Redesigning a Minibinder for a DM9 Domain-Containing Protein

A tryptophan marks the site of interest on this target, a DM9 domain-containing protein from Plagiorchiida. It lies in a strand whose backbone pairs with a 69-residue minibinder, while the binder's helix rests against nearby loops. All structures and outcomes here are computed predictions for the interface, and none has been measured.

Target sequence: MARINQGFQAGLSWVHDRDGNVPSNAIDAGDGIYIGRLMHDGDMLPAKVVPRLGKAYVCHGGREHEYHSYEVLCDTKAPGTQKCYLWEHARSGHVPKYAVLAGLSESGDPIYVARSEIDGERVVGKIHSGHDCAYFPYGGREHQKNSYEVLVMKK

Starting binder: MRLVEDRELAREIADAARAVLAASGLSAEDLAEGVPPPDDDPTPVNGIQILYGDDVYYVARNDRVYVLD

Each design makes one or more replacements in the incumbent, the best binder so far, and is compared with it.

1. Introduced together, glycine 47 to aspartate and isoleucine 50 to tyrosine are predicted to impair binding. In the incumbent, loop residue Gly47 forms a backbone hydrogen bond with target Trp14, and Ile50, in the first strand, grazes target Phe8, Ala10, Gly11 and Met153. The variant cannot be placed reliably. Either larger side chain might crowd the paired backbones, and neither is kept.

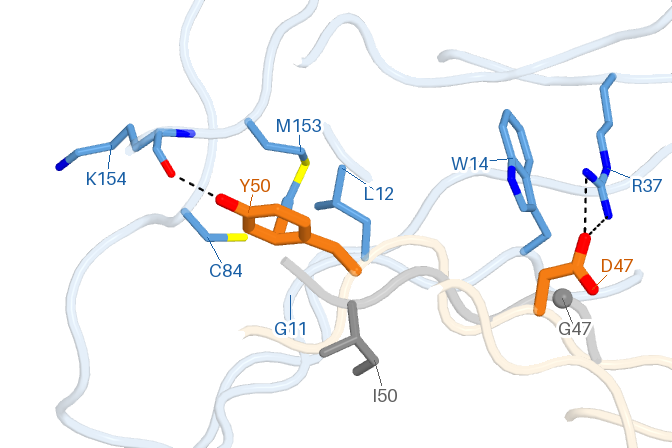
Glycine 47 to aspartate and isoleucine 50 to tyrosine near target Trp14 and Met153, with old side chains gray, new ones orange and target residues blue. The close-ups each come from a single predicted structure, whose polar contacts are dashed; the text goes by what most predictions agree on, which may be fewer bonds.

2. Aspartate 54 to isoleucine is a large predicted regression from the incumbent. From its loop, binder Asp54 hydrogen-bonds to target Tyr98 and forms a salt bridge with target Lys155. A hydrocarbon side chain can do neither, which may explain why no dependable complex emerges. Asp54 stays.

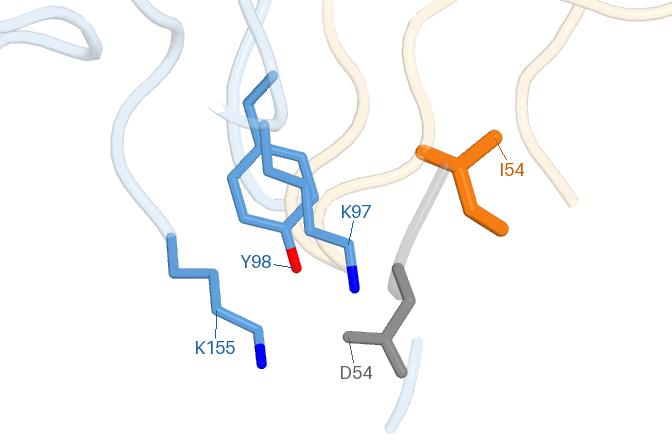
Aspartate 54 to isoleucine, overlaid on the earlier pose beside target Lys97, Tyr98 and Lys155.

3. According to the prediction, valine 20 to alanine with alanine 28 to proline makes the binder better at holding the target. In the helix, Val20 lies against target Phe8 and Thr76, whereas Ala20 retains only Phe8. Loop position 28 makes no lasting contact in either form. Binder Ser24 now meets target Lys77, and binder Glu12 loses its salt bridge to target Arg3. Alanine may let the helix settle, or proline may stiffen the loop, but their effects cannot be separated. Both are carried forward.

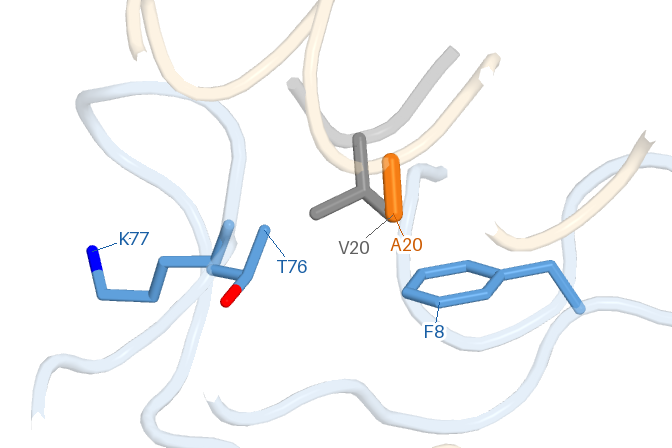
Valine 20 to alanine beside target Phe8, Thr76 and Lys77.

4. Should the binder carry leucine 51 to phenylalanine and glycine 53 to serine, its affinity is expected to fall sharply. Leu51, in the first strand, pairs its backbone with target Gln9 and Ala10 and nestles among target Gln9, Tyr98, Met153 and Lys155. Binder Gly53, in the following loop, only skims the surface. The variant has no convincing placement, perhaps because one or both positions lack room, and is discarded.

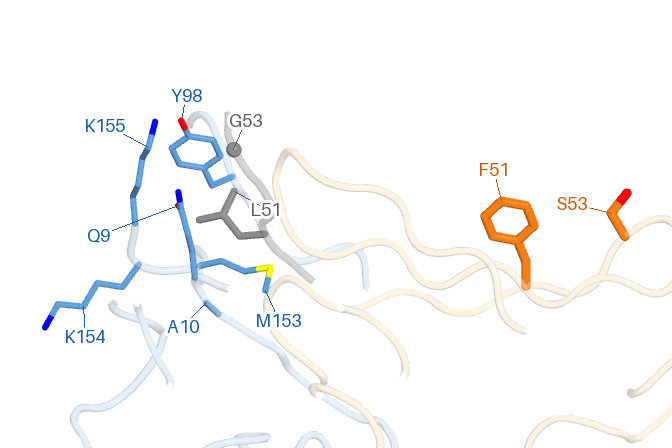
Leucine 51 to phenylalanine and glycine 53 to serine, overlaid on the earlier pose near target Gln9, Tyr98 and Met153.

5. The modelled grip of the valine 45 to serine variant is probably looser than before. Loop residue Val45 has no consistent partner in the incumbent, while the Ser45 backbone hydrogen-bonds to target Arg37. Binder Glu12 regains its salt bridge to target Arg3, and binder Ser24 leaves target Lys77. These contacts do not explain the likely decline. Valine is retained.

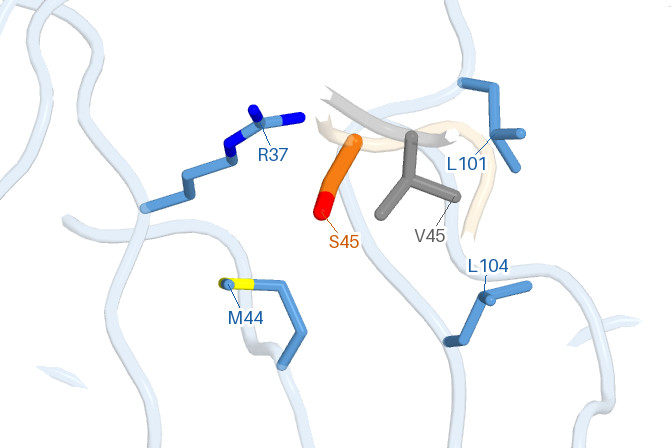
Valine 45 to serine near target Arg37, Met44, Leu101 and Leu104.

6. Relative to the incumbent, glutamine 49 to asparagine greatly weakens the predicted association. Gln49, in the first strand, pairs its backbone with target Leu12 and rests against target Val100 and Met153. Asparagine keeps the amide but is one methylene shorter, and the variant finds no reliable position. Reach appears to matter, and Gln49 stays.

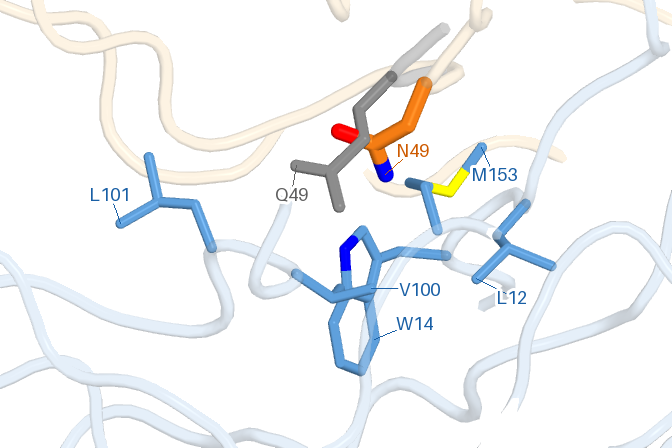
Glutamine 49 to asparagine among target Leu12, Val100, Leu101 and Met153.

7. When introduced into this binder, glutamine 49 to tryptophan severely impairs computed binding. No trustworthy arrangement replaces the glutamine's contacts with target Leu12, Val100 and Met153. Since both a shorter amide and a bulky ring fare badly, the site seems to suit a long, slender side chain. The incumbent stands.

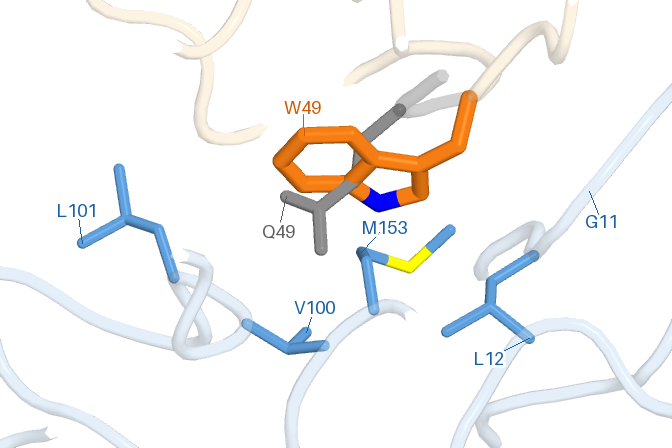
Glutamine 49 to tryptophan among target Gly11, Leu12, Val100 and Met153.

8. Asparagine 46 to proline is a predicted improvement on the incumbent. Loop residue Asn46 only brushes target Arg37, whereas the Pro46 backbone hydrogen-bonds to it. Backbone hydrogen bonds also appear from binder Asp30 to target His16 and from binder Asp54 to target Tyr98, although binder Ser24 and Leu51 lose their packing with target Lys77 and Met153, respectively. Proline restricts backbone rotation and may hold the loop in a shape suited to the target. The replacement is adopted.

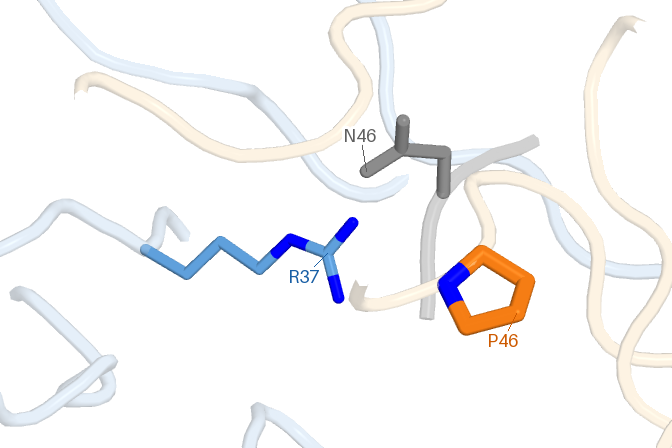
Asparagine 46 to proline beside target Arg37.

9. By prediction, alanine 32 to valine makes the binder much worse at holding the target. Loop residue Ala32 fits against target His16 and Glu71, but Val32 has no stable contact. Binder Val45 also loses the backbone hydrogen bond it now makes to target Arg37, and binder Leu68 parts from target Pro110. A branched side chain may displace the binder where a methyl group fits, so alanine remains.

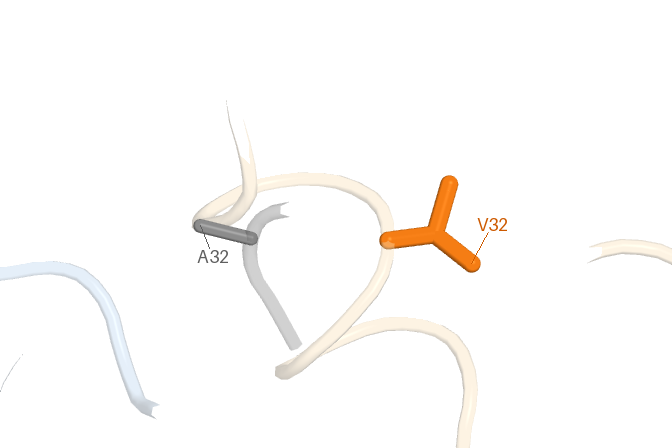
Alanine 32 to valine, with the old binder overlaid on the new pose and no target residue near enough to draw.

10. Should the binder carry tyrosine 52 to phenylalanine, its predicted affinity will hold roughly steady. Tyr52, in the first strand, hydrogen-bonds to target Asn5 and covers target Gly7 and Phe8. Phe52 loses the bond but keeps the packing, and binder Leu51 regains target Met153. The hydroxyl seems dispensable, but with no clear gain the incumbent keeps tyrosine.

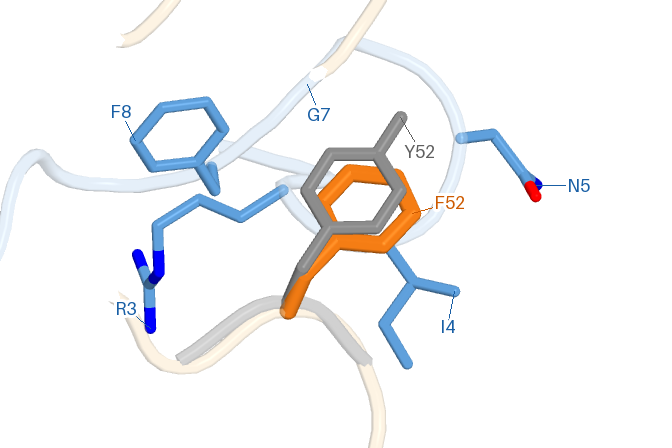
Tyrosine 52 to phenylalanine near target Asn5, Gly7 and Phe8.

11. With glutamate 12 to asparagine and alanine 20 to glycine, the computed grip is about as tight as before. In the helix, Glu12 has no persistent contact, and Asn12 just reaches target Ile4. Gly20 gives up alanine's packing against target Phe8 and grazes target Thr76 and Lys77. Binder Gln49 trades packing against target Leu101 for a hydrogen bond to the backbone of target Ala99, while binder Val56 leaves target Met153. These changes may be minor or may cancel. Neither replacement is kept.

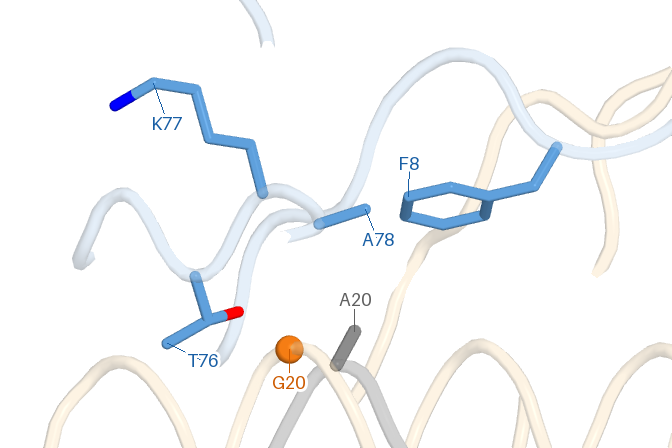
Alanine 20 to glycine near target Phe8, Thr76, Lys77 and Ala78.

12. Relative to the incumbent, aspartate 30 to tyrosine with tyrosine 58 to histidine greatly weakens the modelled association. Loop residue Asp30 pairs its backbone with target His16, and Tyr58, in the binder's second strand, leans on target Leu101. The variant's position is uncertain. Added bulk in the loop or a smaller, more polar ring on the strand could be responsible, and both replacements are dropped.

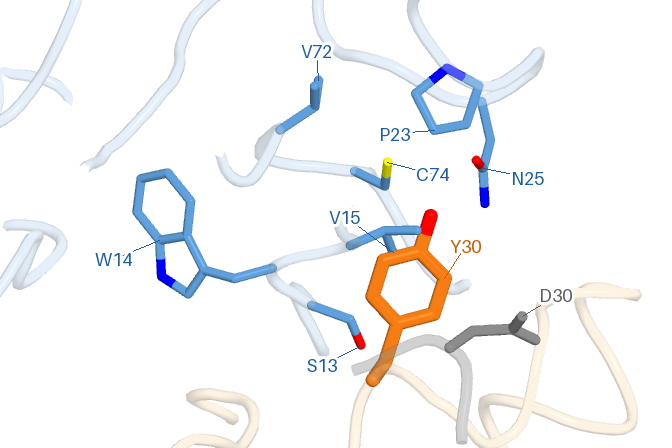
Aspartate 30 to tyrosine, overlaid on the earlier pose near target Trp14, Val15 and Asn25.

13. Introduced alone, tyrosine 58 to glutamate is predicted to impair binding. Binder Glu58 loses the ring's contact with target Leu101, plausibly because a carboxylate is a poor partner for leucine. The helix gains contacts with target Asn25, Lys77 and Ala78, but backbone hydrogen bonds to target Arg37 and Tyr98 disappear, as does packing against target Pro110. Tyrosine stays.

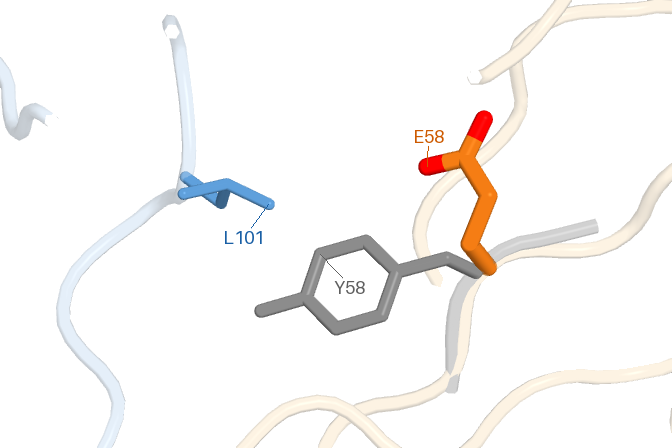
Tyrosine 58 to glutamate beside target Leu101.

14. Aspartate 54 to isoleucine, now made in the present incumbent, is again a large predicted regression. Binder Ile54 settles against target Tyr98 and Lys154, without aspartate's backbone hydrogen bond to Tyr98 or its salt bridge to target Lys155. Binder Leu51 regains target Met153, but binder Val45 and Gln49 lose contacts with target Arg37 and Leu101, respectively. Nonpolar packing apparently cannot repay the lost polar interactions, and the replacement is rejected.

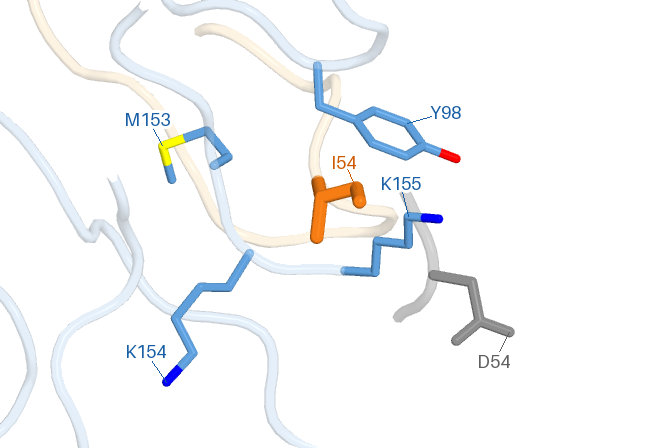
Aspartate 54 to isoleucine, with the old binder overlaid on the new pose near target Tyr98, Lys154 and Lys155.

15. According to the prediction, isoleucine 50 to threonine leaves the binder far worse at holding the target. The incumbent's Ile50 presses against target Phe8, while the variant yields no credible complex. Threonine keeps the branching that suits a strand but is smaller and polar, which suggests that hydrophobic fit matters here. Isoleucine is retained.

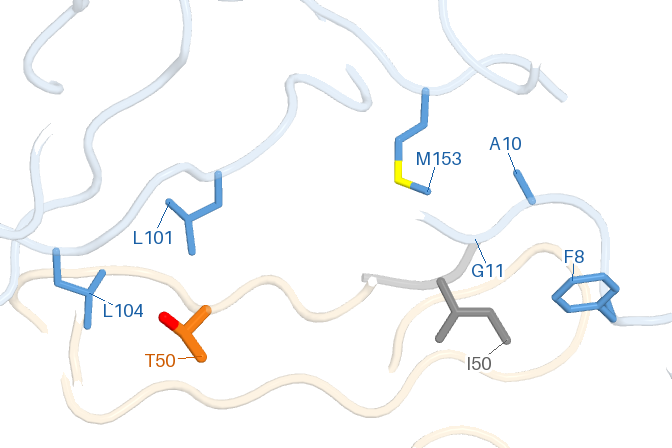
Isoleucine 50 to threonine, overlaid on the earlier pose near target Phe8, Ala10 and Gly11.

16. Should the binder carry glycine 53 to serine alone, its affinity is expected to fall steeply. Binder Gly53 now makes backbone hydrogen bonds with target Gly7 and Gln9, and the variant cannot be positioned with confidence. The loop may need glycine's small size or its unusual backbone angles, so Gly53 stays. This replacement could account for design 4, leaving the effect of phenylalanine at binder position 51 unknown.

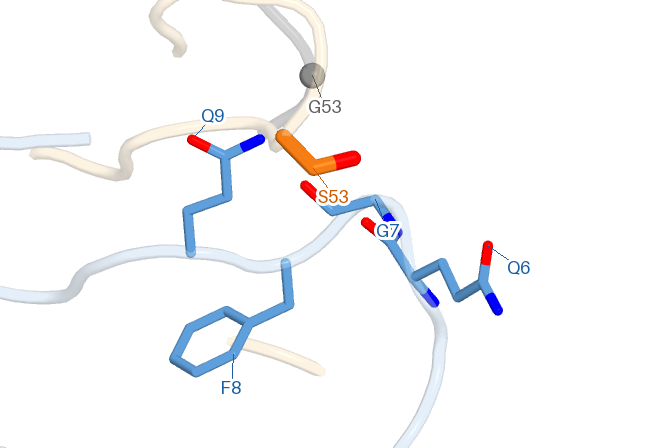
Glycine 53 to serine, overlaid on the earlier pose near target Gly7, Phe8 and Gln9.

17. With valine 35 to isoleucine and isoleucine 50 to serine, the predicted grip is far looser than before. In the binder's loop, Ile35 lies against target Met39 and Met44, which Val35 only skims, and binder Ser50 still meets target Phe8. The contacts alone do not explain the loss, although design 15 casts suspicion on a small polar residue at position 50. Neither replacement is carried forward.

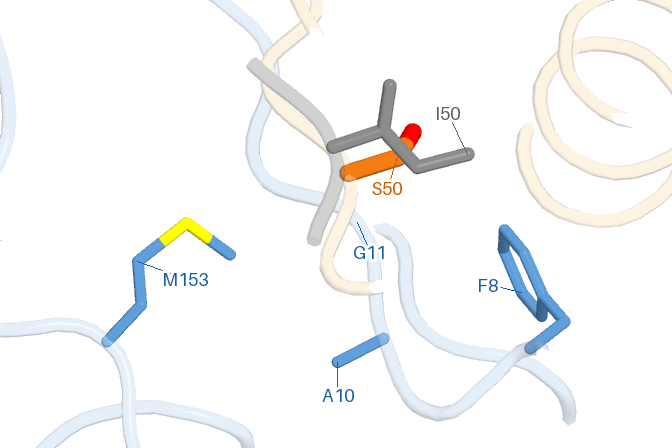
Isoleucine 50 to serine near target Phe8, Ala10, Gly11 and Met153.

18. Relative to the incumbent, glycine 47 to proline strengthens the computed association. Binder Pro47 preserves the backbone hydrogen bond with target Trp14, which proline can accept through its carbonyl. Binder Leu21, Ala23 and Val45 gain packing against target Thr76, Ala78 and Leu104, respectively. Adjacent prolines at 46 and 47 may fix the approach to the first strand, which the aspartate of design 1 would not do. The replacement is adopted.

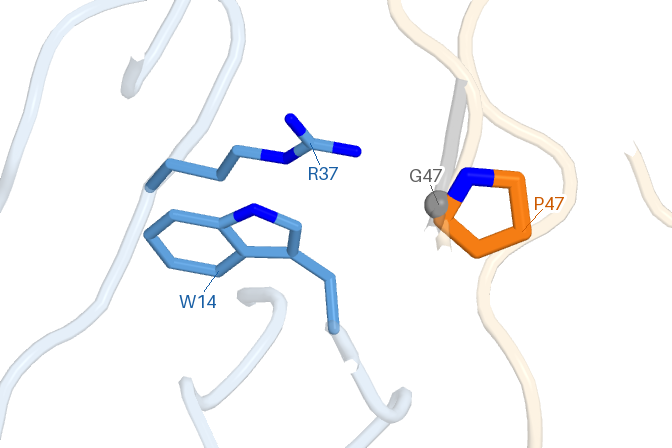
Glycine 47 to proline beside target Trp14 and Arg37.

Design 18 is the best overall, combining valine 20 to alanine, alanine 28 to proline, asparagine 46 to proline and glycine 47 to proline. Its interface is modelled with confidence, and it is predicted to bind far better than the starting binder.

Final binder: MRLVEDRELAREIADAARAALAASGLSPEDLAEGVPPPDDDPTPVPPIQILYGDDVYYVARNDRVYVLD

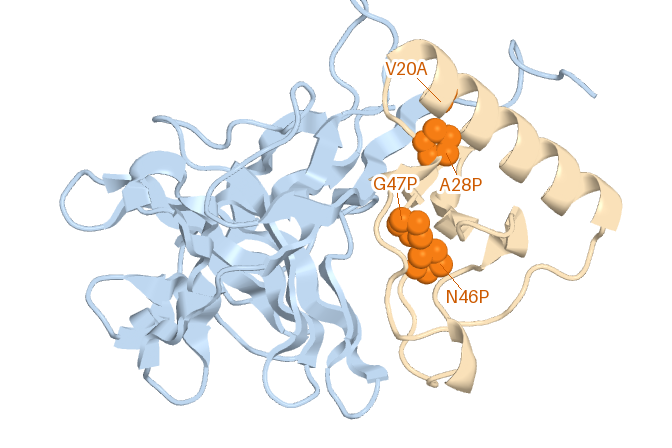
The whole final complex, with the target pale blue, the binder pale orange and side chains that differ from the start as orange spheres.

The predictions favor a binder whose first strand pairs with target Gln9, Ala10 and Leu12 and carries closely fitted side chains. On the binder, position 49 prefers glutamine to either asparagine or tryptophan, and position 50 prefers isoleucine against target Phe8. Leu51 lies against target Tyr98 and Met153, while position 52 accepts tyrosine or phenylalanine. Beyond that strand, the favored residues are Gly53 in the loop, an acidic Asp54 facing target Lys155, and an aromatic Tyr58 against target Leu101.

Around this core, the predictions favor prolines at binder positions 46 and 47, near target Arg37 and Trp14, and a compact alanine at 32. Alanine at 20 and proline at 28 are supported only as a pair. The changes to avoid are added bulk at 32 or 53, a small polar residue at 50, a hydrophobic replacement for the charge at 54, and a carboxylate at 58.